# A nanobody interface on a NADAR domain

A leucine on one strand of the target, a NADAR domain-containing protein from Dictyostelia, offered a binder both a hydrophobic side chain and a backbone open to hydrogen bonding. Loops and a neighbouring helix completed the site. None of the nanobodies described here was made or assayed, and all structures and effects on binding were computed.

Target sequence: MSDDEHVINFYRPNEIPYGPFSNFSRHTVFYNNVLAKTSEHIFQAMKFEGTQHFNDVLNTKTPGDSAKMGRDRKRPLRKDWEGVKDELMYEICLAKFSQHKDIQKILLETGDATLVEHTGNDSYWGDGGDGSGRNQLGKTLMRVRETIKNNIKN

Starting nanobody: EVQLVESGGGLVQPGRSLTLSCAASGFDFGGKQMGWYRQAPGKQRELVAAIRGDETGPADSVKGRFTISRDNAKNSIYLQMNSLRPEDTALYYCARMGGGTGSGGRDVWGQGTQVTVSS

Computed backbone of the complex, before any changes:
């Protein structure tokens, strides 16, 4: 049977209704006792956990600034980053969508649809614009959707 | 030396309100998370509400009832607790979270103030 009957593309944080799937959306996140302005802020800060750079990233004004700081290799990346980044993204997104009931509802109402971060700007987290990318954020959000669905039933 | 002193706890009836205060000394709030935490008998300490810069967030369990705020001139944070329930009974702590830096990364906790919600 087809596994691809319904696809939902998202990218920009201000799109309706799926803008909240963006890590740039203005939804605060409590993660591991840390308050962050957006899921992007905390994701980028986790690159530098245990150093002064952690708070520097969290305190940037915009998620774009946090991402810029997170890409700047003047700041030493934690050695295990590539091994933990996917699970951290999942945990952070789970916190975000558990803590905001309005966007939780939007996520659950996607049912079993395939979620795709549709952008030419990112082939790891997004689809690369042409579907060649890994869509790791979309896969993460679908995993979060299933976790929340199961927690509600139990 | 950083010190946090909580006040404002007490015995209150269900449905009533209470305001907790936390006076900080020995630091400015700059760039660090401040928060209220609570610990009920036999339970783990849990986050109640946090503030970082202009951002605030109550935990889900108290959303809509509790509000954290800050007064920089008084170097204080507050917890406004409305519609109190017996399950809010706990020792409430003010804390500054260090966030893992070499120059002041240590968490700082106050001594706690007891809130008891009972008839």
């Amino acid at each position: 049977m087809s596994d691809d009957e319904h696809v939902i593309n998202f990218y920009r944080p201000n799109e309706i209704p799926y803008g909240p799937f963006s890590n740039f959306s203005r939804h605060t996140v409590f993660y591991n006792n840390v308050l962050a302005k957006t899921s992007e802020h905390i994701f980028q800060a986790m690159k530098f956990e245990g150093t002064q750079h952690f708070n520097d990233v969290l305190n940037t004004k915009t998620p774009g600034d946090s991402a810029k700081m997170g890409r700047d290799r003047k700041r030493p990346l934690r050695k295990d980053w590539e091994g933990v980044k996917d699970e951290l993204m999942y945990e952070i997104c789970l916190a975000k969508f558990s803590q905001h009931k309005d966007i939780q509802k939007i996520l659950l109402e996607t049912g079993d649809a395939t979620l795709v971060e549709h952008t030419g700007n990112d082939s790891y987290w997004g689809d690369g614009g042409d579907g060649s990318g890994r869509n790791q954020l979309g896969k993460t959000l679908m995993r979060v959707r299933e976790t929340i669905k199961n927690n509600i039933k139990n | 030396e950083v010190q946090l002193v909580e006040s404002g706890g007490g015995l209150v009836q269900p449905g009533r309100s209470l305001t907790l205060s936390c006076a900080a000394s020995g630091f400015d709030f700059g760039g660090k998370q401040m928060g209220w935490y609570r610990q009920a008998p036999g339970k783990q300490r849990e986050l109640v509400a946090a503030i970082r810069g202009d951002e605030t967030g109550p935990a889900d369990s108290v959303k809509g009832r509790f509000t954290i705020s800050r007064d920089n001139a008084k170097n204080s944070i507050y917890l406004q607790m409305n519609s109190l329930r017996p399950e809010d009974t706990a020792l409430y702590y003010c804390a500054r979270m260090g966030g893992g830096t070499g120059s002041g990364g240590r968490d700082v906790w106050g001594q706690g103030t007891q809130v008891t919600v009972s008839s």

Residues were numbered sequentially along each chain, without an antibody numbering scheme. In the starting model, the leucine, target L35, was met by binder Q33 from CDR1 and by R52 and E55 from CDR2. Binder L47 and A50 rested against target F30, while glycines in CDR1 and CDR3 made backbone hydrogen bonds to target T51, N55 and N59. Each variant was built from and compared with the current lead, initially the starting nanobody.

## CDR1 and CDR2 along the target strand

The first variant combined Q33I and E55W. Binder Q33 had hydrogen-bonded to the backbone of target N33 and L35 and contacted V34, while binder E55 lay against target L35 and K37. The pair was predicted to be very harmful, and no reliable binding pose emerged. An isoleucine side chain cannot replace the glutamine's hydrogen bonds, and tryptophan may have been too bulky, but the two effects could not be separated.

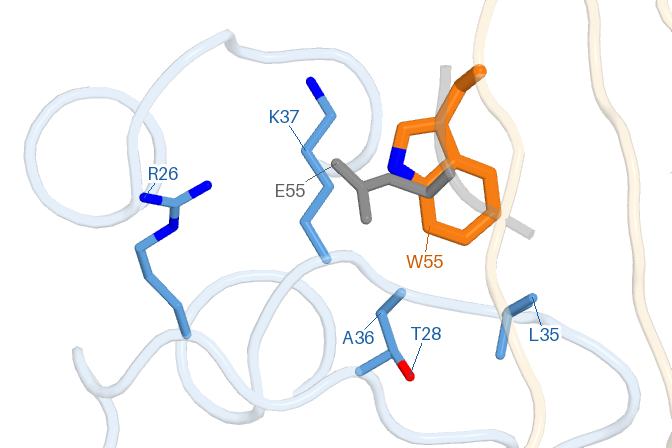
E55W beside target T28, L35, A36 and K37, with the old side chain in gray, the new one in orange and target residues in blue. Dashes in these pictures mark polar contacts in a single prediction; only those that persist from model to model count as bonds in the text.

R52K exchanged one positive side chain for another. The binder's arginine had hydrogen-bonded to the target's L35 backbone and N55, and it also touched L58. This mutation was predicted to be severely harmful, leaving the nanobody's placement uncertain. Charge alone apparently did not suffice, perhaps because lysine lacks the broad guanidinium group that let arginine bridge strand and helix.

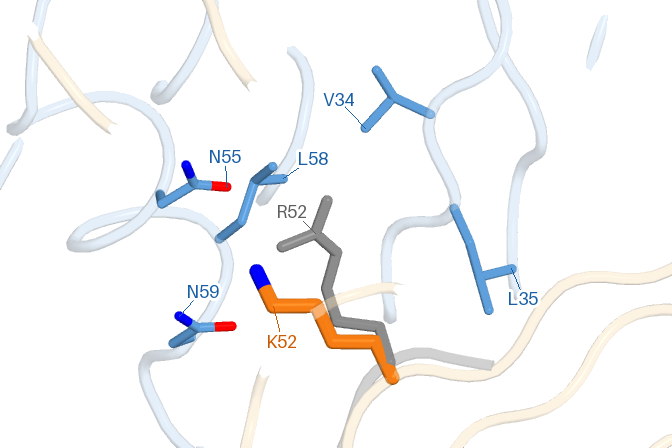
R52K laid onto the earlier design's pose, near target L35, N55, L58 and N59.

Q33M and P58K altered the glutamine bonded to the target strand and a CDR2 proline that grazed target F30. Together they were predicted to do great harm, and the complex could not be modelled with confidence. Methionine, like isoleucine, lacks an amide, so lost backbone bonds could explain both Q33 variants, although neither tested that position alone.

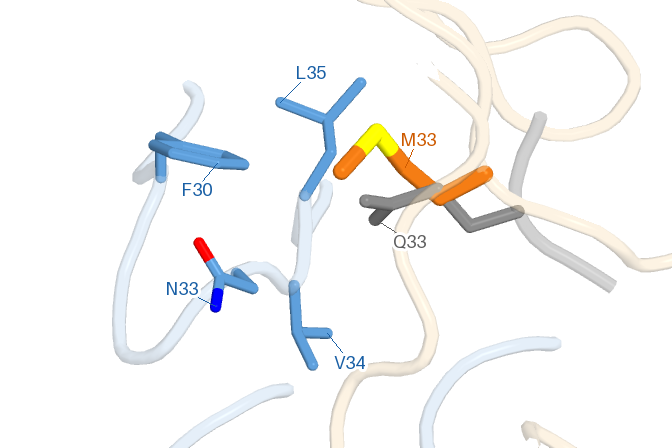
Q33M with target F30, N33, V34 and L35.

## CDR3 and the base of CDR2

G100D added an acidic side chain to a CDR3 glycine whose backbone had bonded to that of target T51. It was predicted to be harmless but brought no gain, and it was not kept. The aspartate only brushed target N55, and the bond to T51 disappeared, as did those from binder G31 to target N59 and binder G98 to target N55. The contacts did not explain why these losses cost so little.

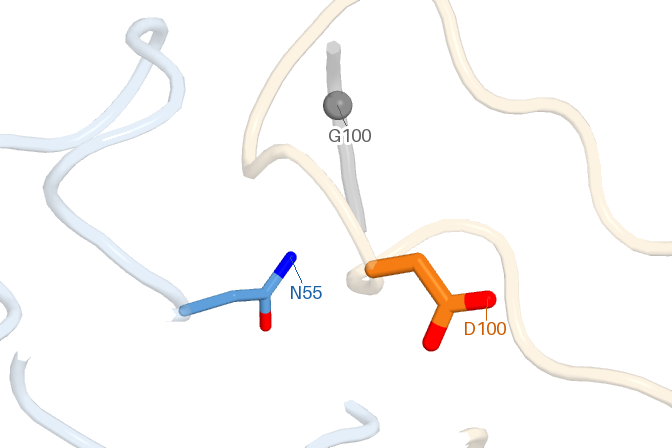
G100D near target N55, with the old binder laid onto the new pose.

The same glycine was mutated as G100N alongside A50Y, which replaced a binder alanine resting on target F30. This time the prediction was strongly harmful, with no dependable pose. Because position 100 had tolerated the similarly sized aspartate, crowding by the tyrosine seemed the likelier cause, though this remained an inference.

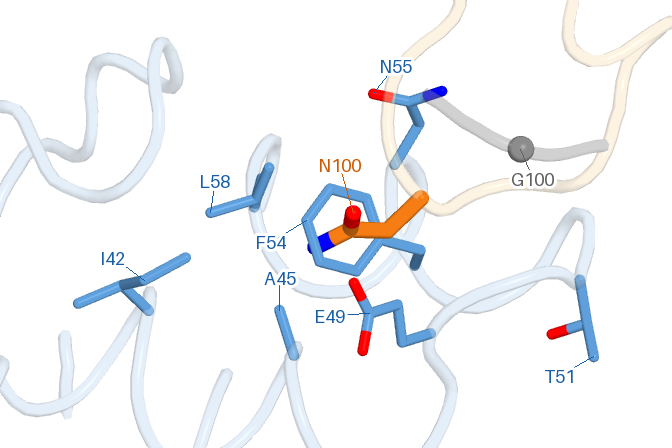
G100N laid onto the earlier design's pose, among target E49, T51, F54 and N55.

I51W enlarged a CDR2 residue that had made only glancing contact with target L35. It was predicted to be highly harmful, and no trustworthy arrangement of the two proteins was found. This isoleucine usually points into a nanobody's core, so tryptophan may have distorted the support for binder A50 and R52.

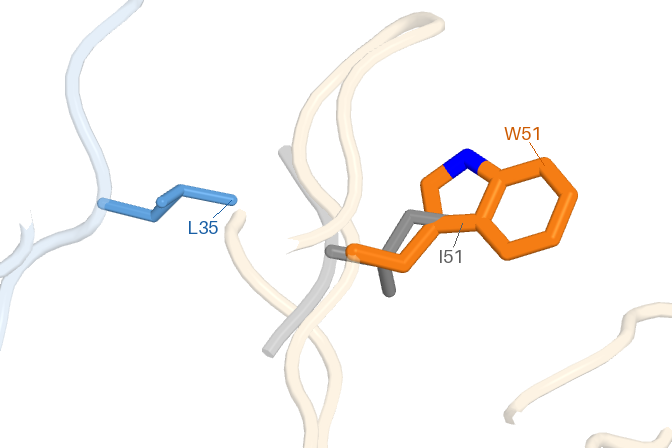
I51W next to target L35.

R52M, at the bridging arginine, was paired with T101Q, at a CDR3 threonine that skimmed target G50, T51 and Q52. The predicted harm was again large, and the pose was unresolved. Methionine could not have reproduced the arginine's hydrogen bonds, an explanation consistent with R52K, but T101Q may also have contributed.

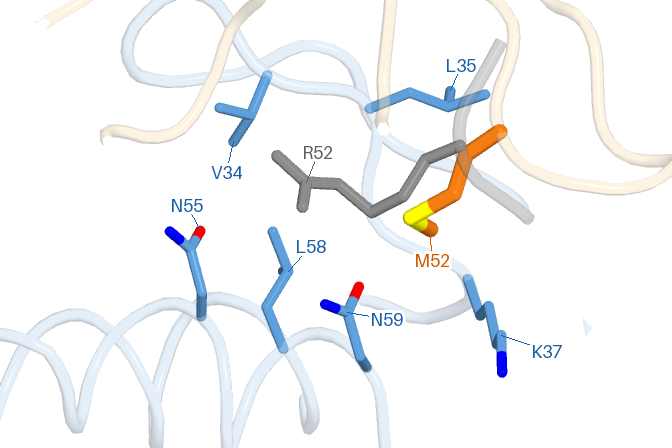
R52M with target L35, K37, N55, L58 and N59.

## The helix face and the strand's side chains

G31L placed a leucine in CDR1, where the glycine backbone had hydrogen-bonded to target N59. The mutation was predicted to be harmless, and the current lead stayed as it was. The bond survived, as might be expected of one that needs no side chain, and binder T101 gained a contact with target E49.

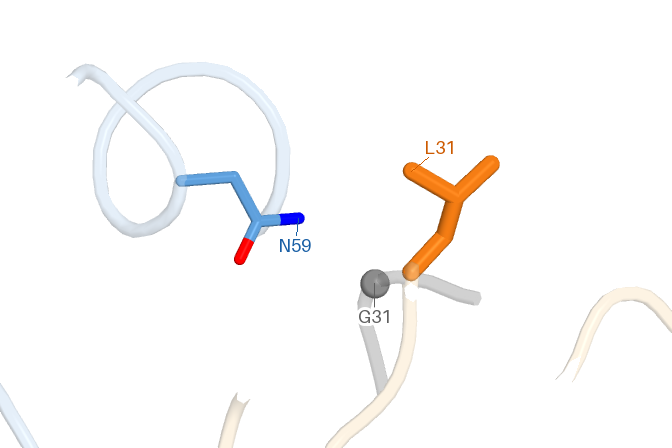
G31L beside target N59.

P58Y and G99M changed two lightly engaged residues. Binder P58 had grazed target F30, and binder G99 had brushed target T51, F54 and N55. The combination was predicted to be helpful and became the current lead. The tyrosine still made only marginal contact with F30, whereas the methionine settled against target V34 and F54. Covering those hydrophobic side chains was a plausible source of the gain, but neither mutation was examined alone.

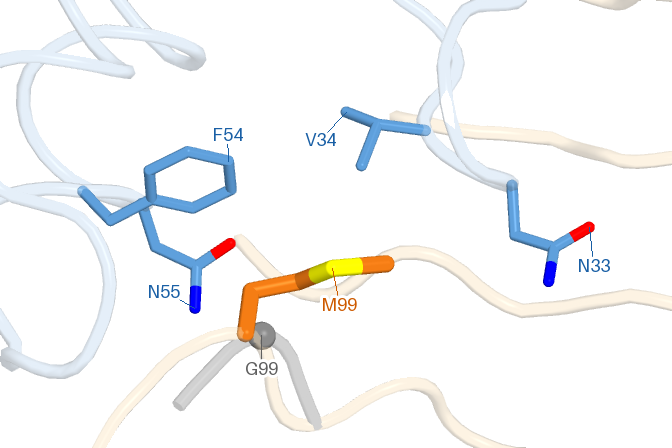
G99M with target N33, V34, F54 and N55.

E55L replaced the CDR2 glutamate, which in the current lead leaned on target K37. The prediction marked it as helpful, and it was carried forward. The leucine contacted target L35, A36 and K37, and binder M99 reached target L58. Meanwhile, binder G31 and R52 lost their respective bonds to target N59 and N55, and binder A50 left target F30. Despite the lysine's charge, this patch seemed to suit a medium-sized nonpolar residue, probably because L35, A36 and the hydrocarbon stem of K37 formed a greasy surface.

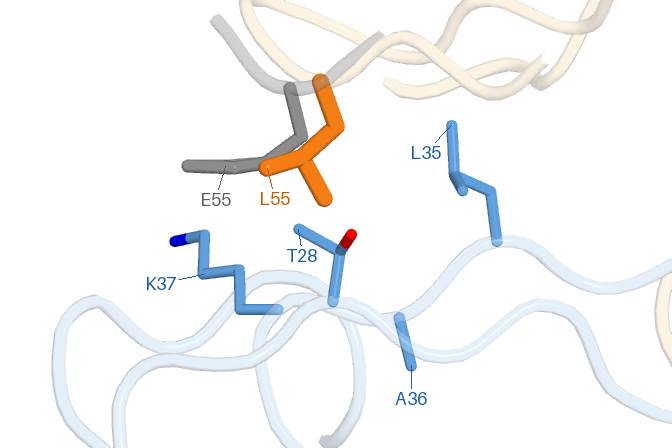
E55L with target T28, L35, A36 and K37.

## The CDR3 stem and the strand contacts

R106I changed an arginine near the end of CDR3 that had no persistent contact with the target. It was predicted to be very helpful and joined P58Y, G99M and E55L in the current lead. The isoleucine made no lasting contact either, but the pose shifted. Binder G31 regained its bond to target N59, binder A50 returned to target F30, and binder L47 met target N33, while binder M99 moved off target V34 and L58. The effect was presumably indirect, perhaps through the shape of CDR3, since contacts at position 106 could not account for it.

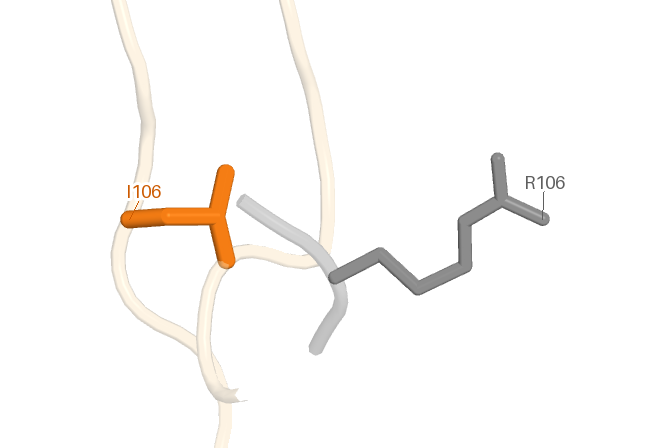
R106I, with no target residue close enough to be drawn.

The next variant carried L55E and T101V. Binder L55 had covered target L35, A36 and K37. Binder T101 by now sat among target Y31, N32, V34 and M46, bonding to E49 through both backbone and side chain. The pair was predicted to be harmful. The glutamate did not hold the contact with target A36, the valine kept everything except the side-chain bond to E49, and binder Q33 no longer packed against target L35. The earlier benefit of E55L implicated its reversal, although removing the threonine hydroxyl may have added to the cost.

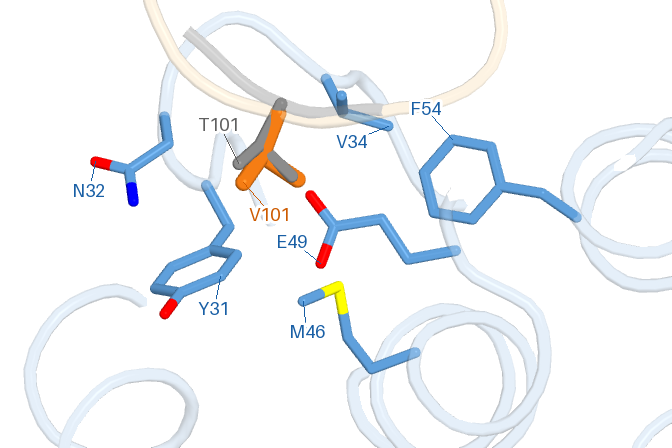
T101V among target Y31, N32, V34, M46 and E49.

R52A shortened the binder's arginine, which now bonded to the target's L35 backbone, N55 and N59 and lay against L35 and L58. The truncation was predicted to be harmful. Alanine retained only the packing against target L35. Binder Q33 lost its bond to target N33, and binder M97 left N33 and gained target F54. Losing the bridge between strand and helix again offered a likely reason. The penalty was milder than with lysine or methionine, possibly because this lead had more support elsewhere.

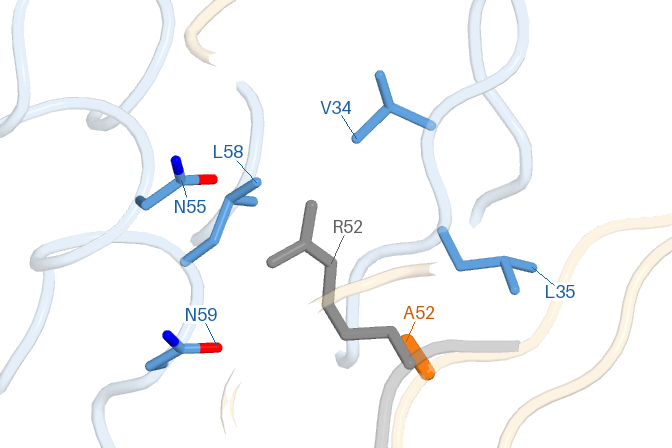
R52A with target V34, L35, N55, L58 and N59.

## Backbone contacts along the helix and adjoining loop

G31F and K32H altered adjacent CDR1 residues, the first bonded through its backbone to target N59 and the second just within reach of target Q52. They were predicted to be harmless, without an advantage that warranted keeping them. The phenylalanine preserved the bond and added contacts with target N55 and D56, while the histidine grazed N55. An aromatic ring probably gained little from such polar neighbours.

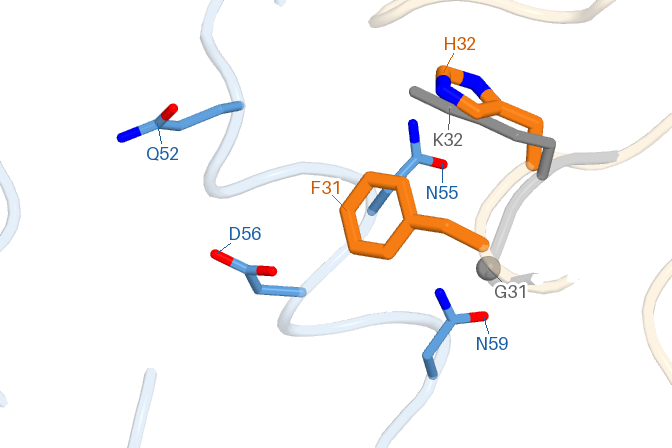
G31F and K32H near target Q52, N55, D56 and N59.

G98L replaced the CDR3 glycine whose backbone bonded to target N55. The predicted effect was very harmful. The leucine found no stable contact, and binder G31 and R52 lost their respective bonds to target N59 and N55, while binder L47 parted from target N33. New contacts from binder M99, G100 and S103 to target N55, T51 and E49, respectively, did not compensate. Glycine's small size or backbone freedom may have been needed to seat the loop against the helix.

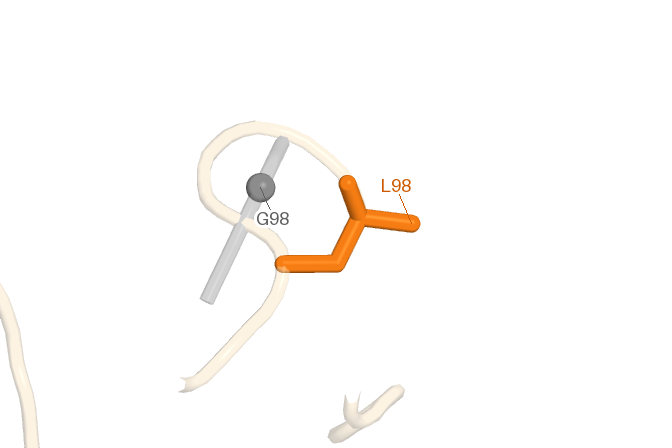
G98L, with no target residue near enough to appear.

G31L was then examined in the current lead, where the glycine again bonded to target N59. As before, it was predicted to be harmless and was not adopted. The backbone bond persisted, reinforcing the inference that the side chain here mattered little.

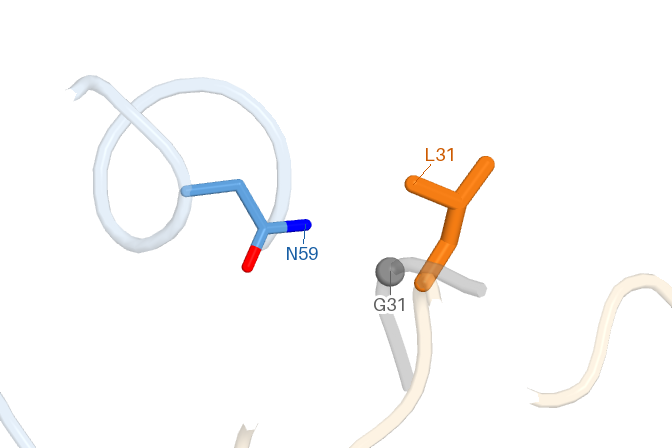
G31L shown with target N59.

G31S, at that same glycine, was combined with M99V. Binder M99 had shared a backbone hydrogen bond with target G50 and rested along G50, T51 and Q52. The pair was predicted to be harmless, leaving the current lead unchanged. Both new residues kept their backbone bonds, the valine touched target G50, T51 and F54, and binder T101 lost contact with target Y31. In this pose, position 99 apparently did not require methionine's length.

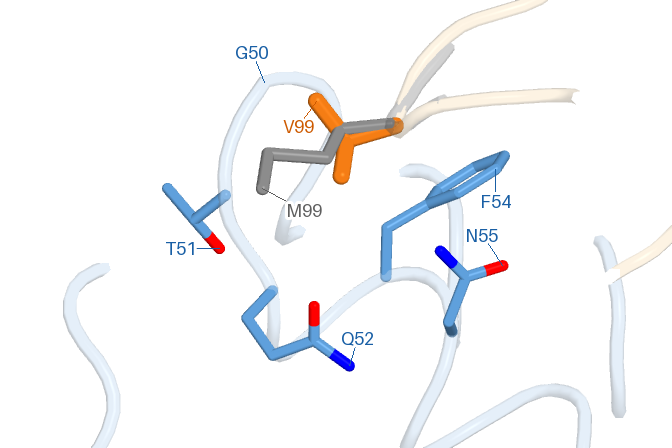
M99V with target G50, T51, Q52, F54 and N55.

## The interface as a whole

The best design overall carried E55L, P58Y, G99M and R106I. It ranked far above the starting nanobody in predicted binding, and its interface was modelled with confidence.

Final nanobody: EVQLVESGGGLVQPGRSLTLSCAASGFDFGGKQMGWYRQAPGKQRELVAAIRGDLTGYADSVKGRFTISRDNAKNSIYLQMNSLRPEDTALYYCARMGMGTGSGGIDVWGQGTQVTVSS

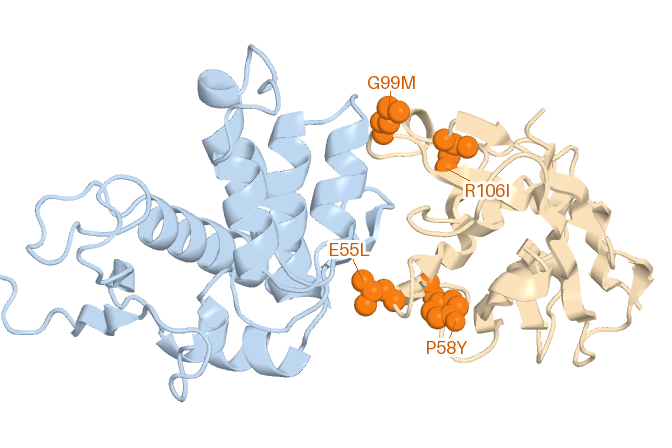
The whole final complex, with the target in pale blue, the binder in pale orange and side chains that differ from the start as orange spheres.

The predictions favored a binder that hydrogen-bonded to the target strand's backbone through glutamine at position 33 and arginine at 52, with the arginine also reaching target N55 and N59 on the helix. Around this polar centre they favored leucine at binder position 55, over target L35, A36 and K37, and probably a small residue at 50, beside binder L47 on target F30.

In CDR3, the preferred design had M97 against target N33 and V34, glycine at 98, a nonpolar residue at 99, threonine at 101 bonded to target E49, and G102 bonded to the backbone of target N32. Isoleucine was strongly preferred to arginine at binder position 106 despite making no steady contact, whereas position 31 accepted varied side chains. The models argued against replacing binder R52, enlarging G98 or putting tryptophan at 51. Less certainly, because the evidence came from paired mutations, they also disfavored removing the amide at 33 or placing large aromatic residues at 50 and 55.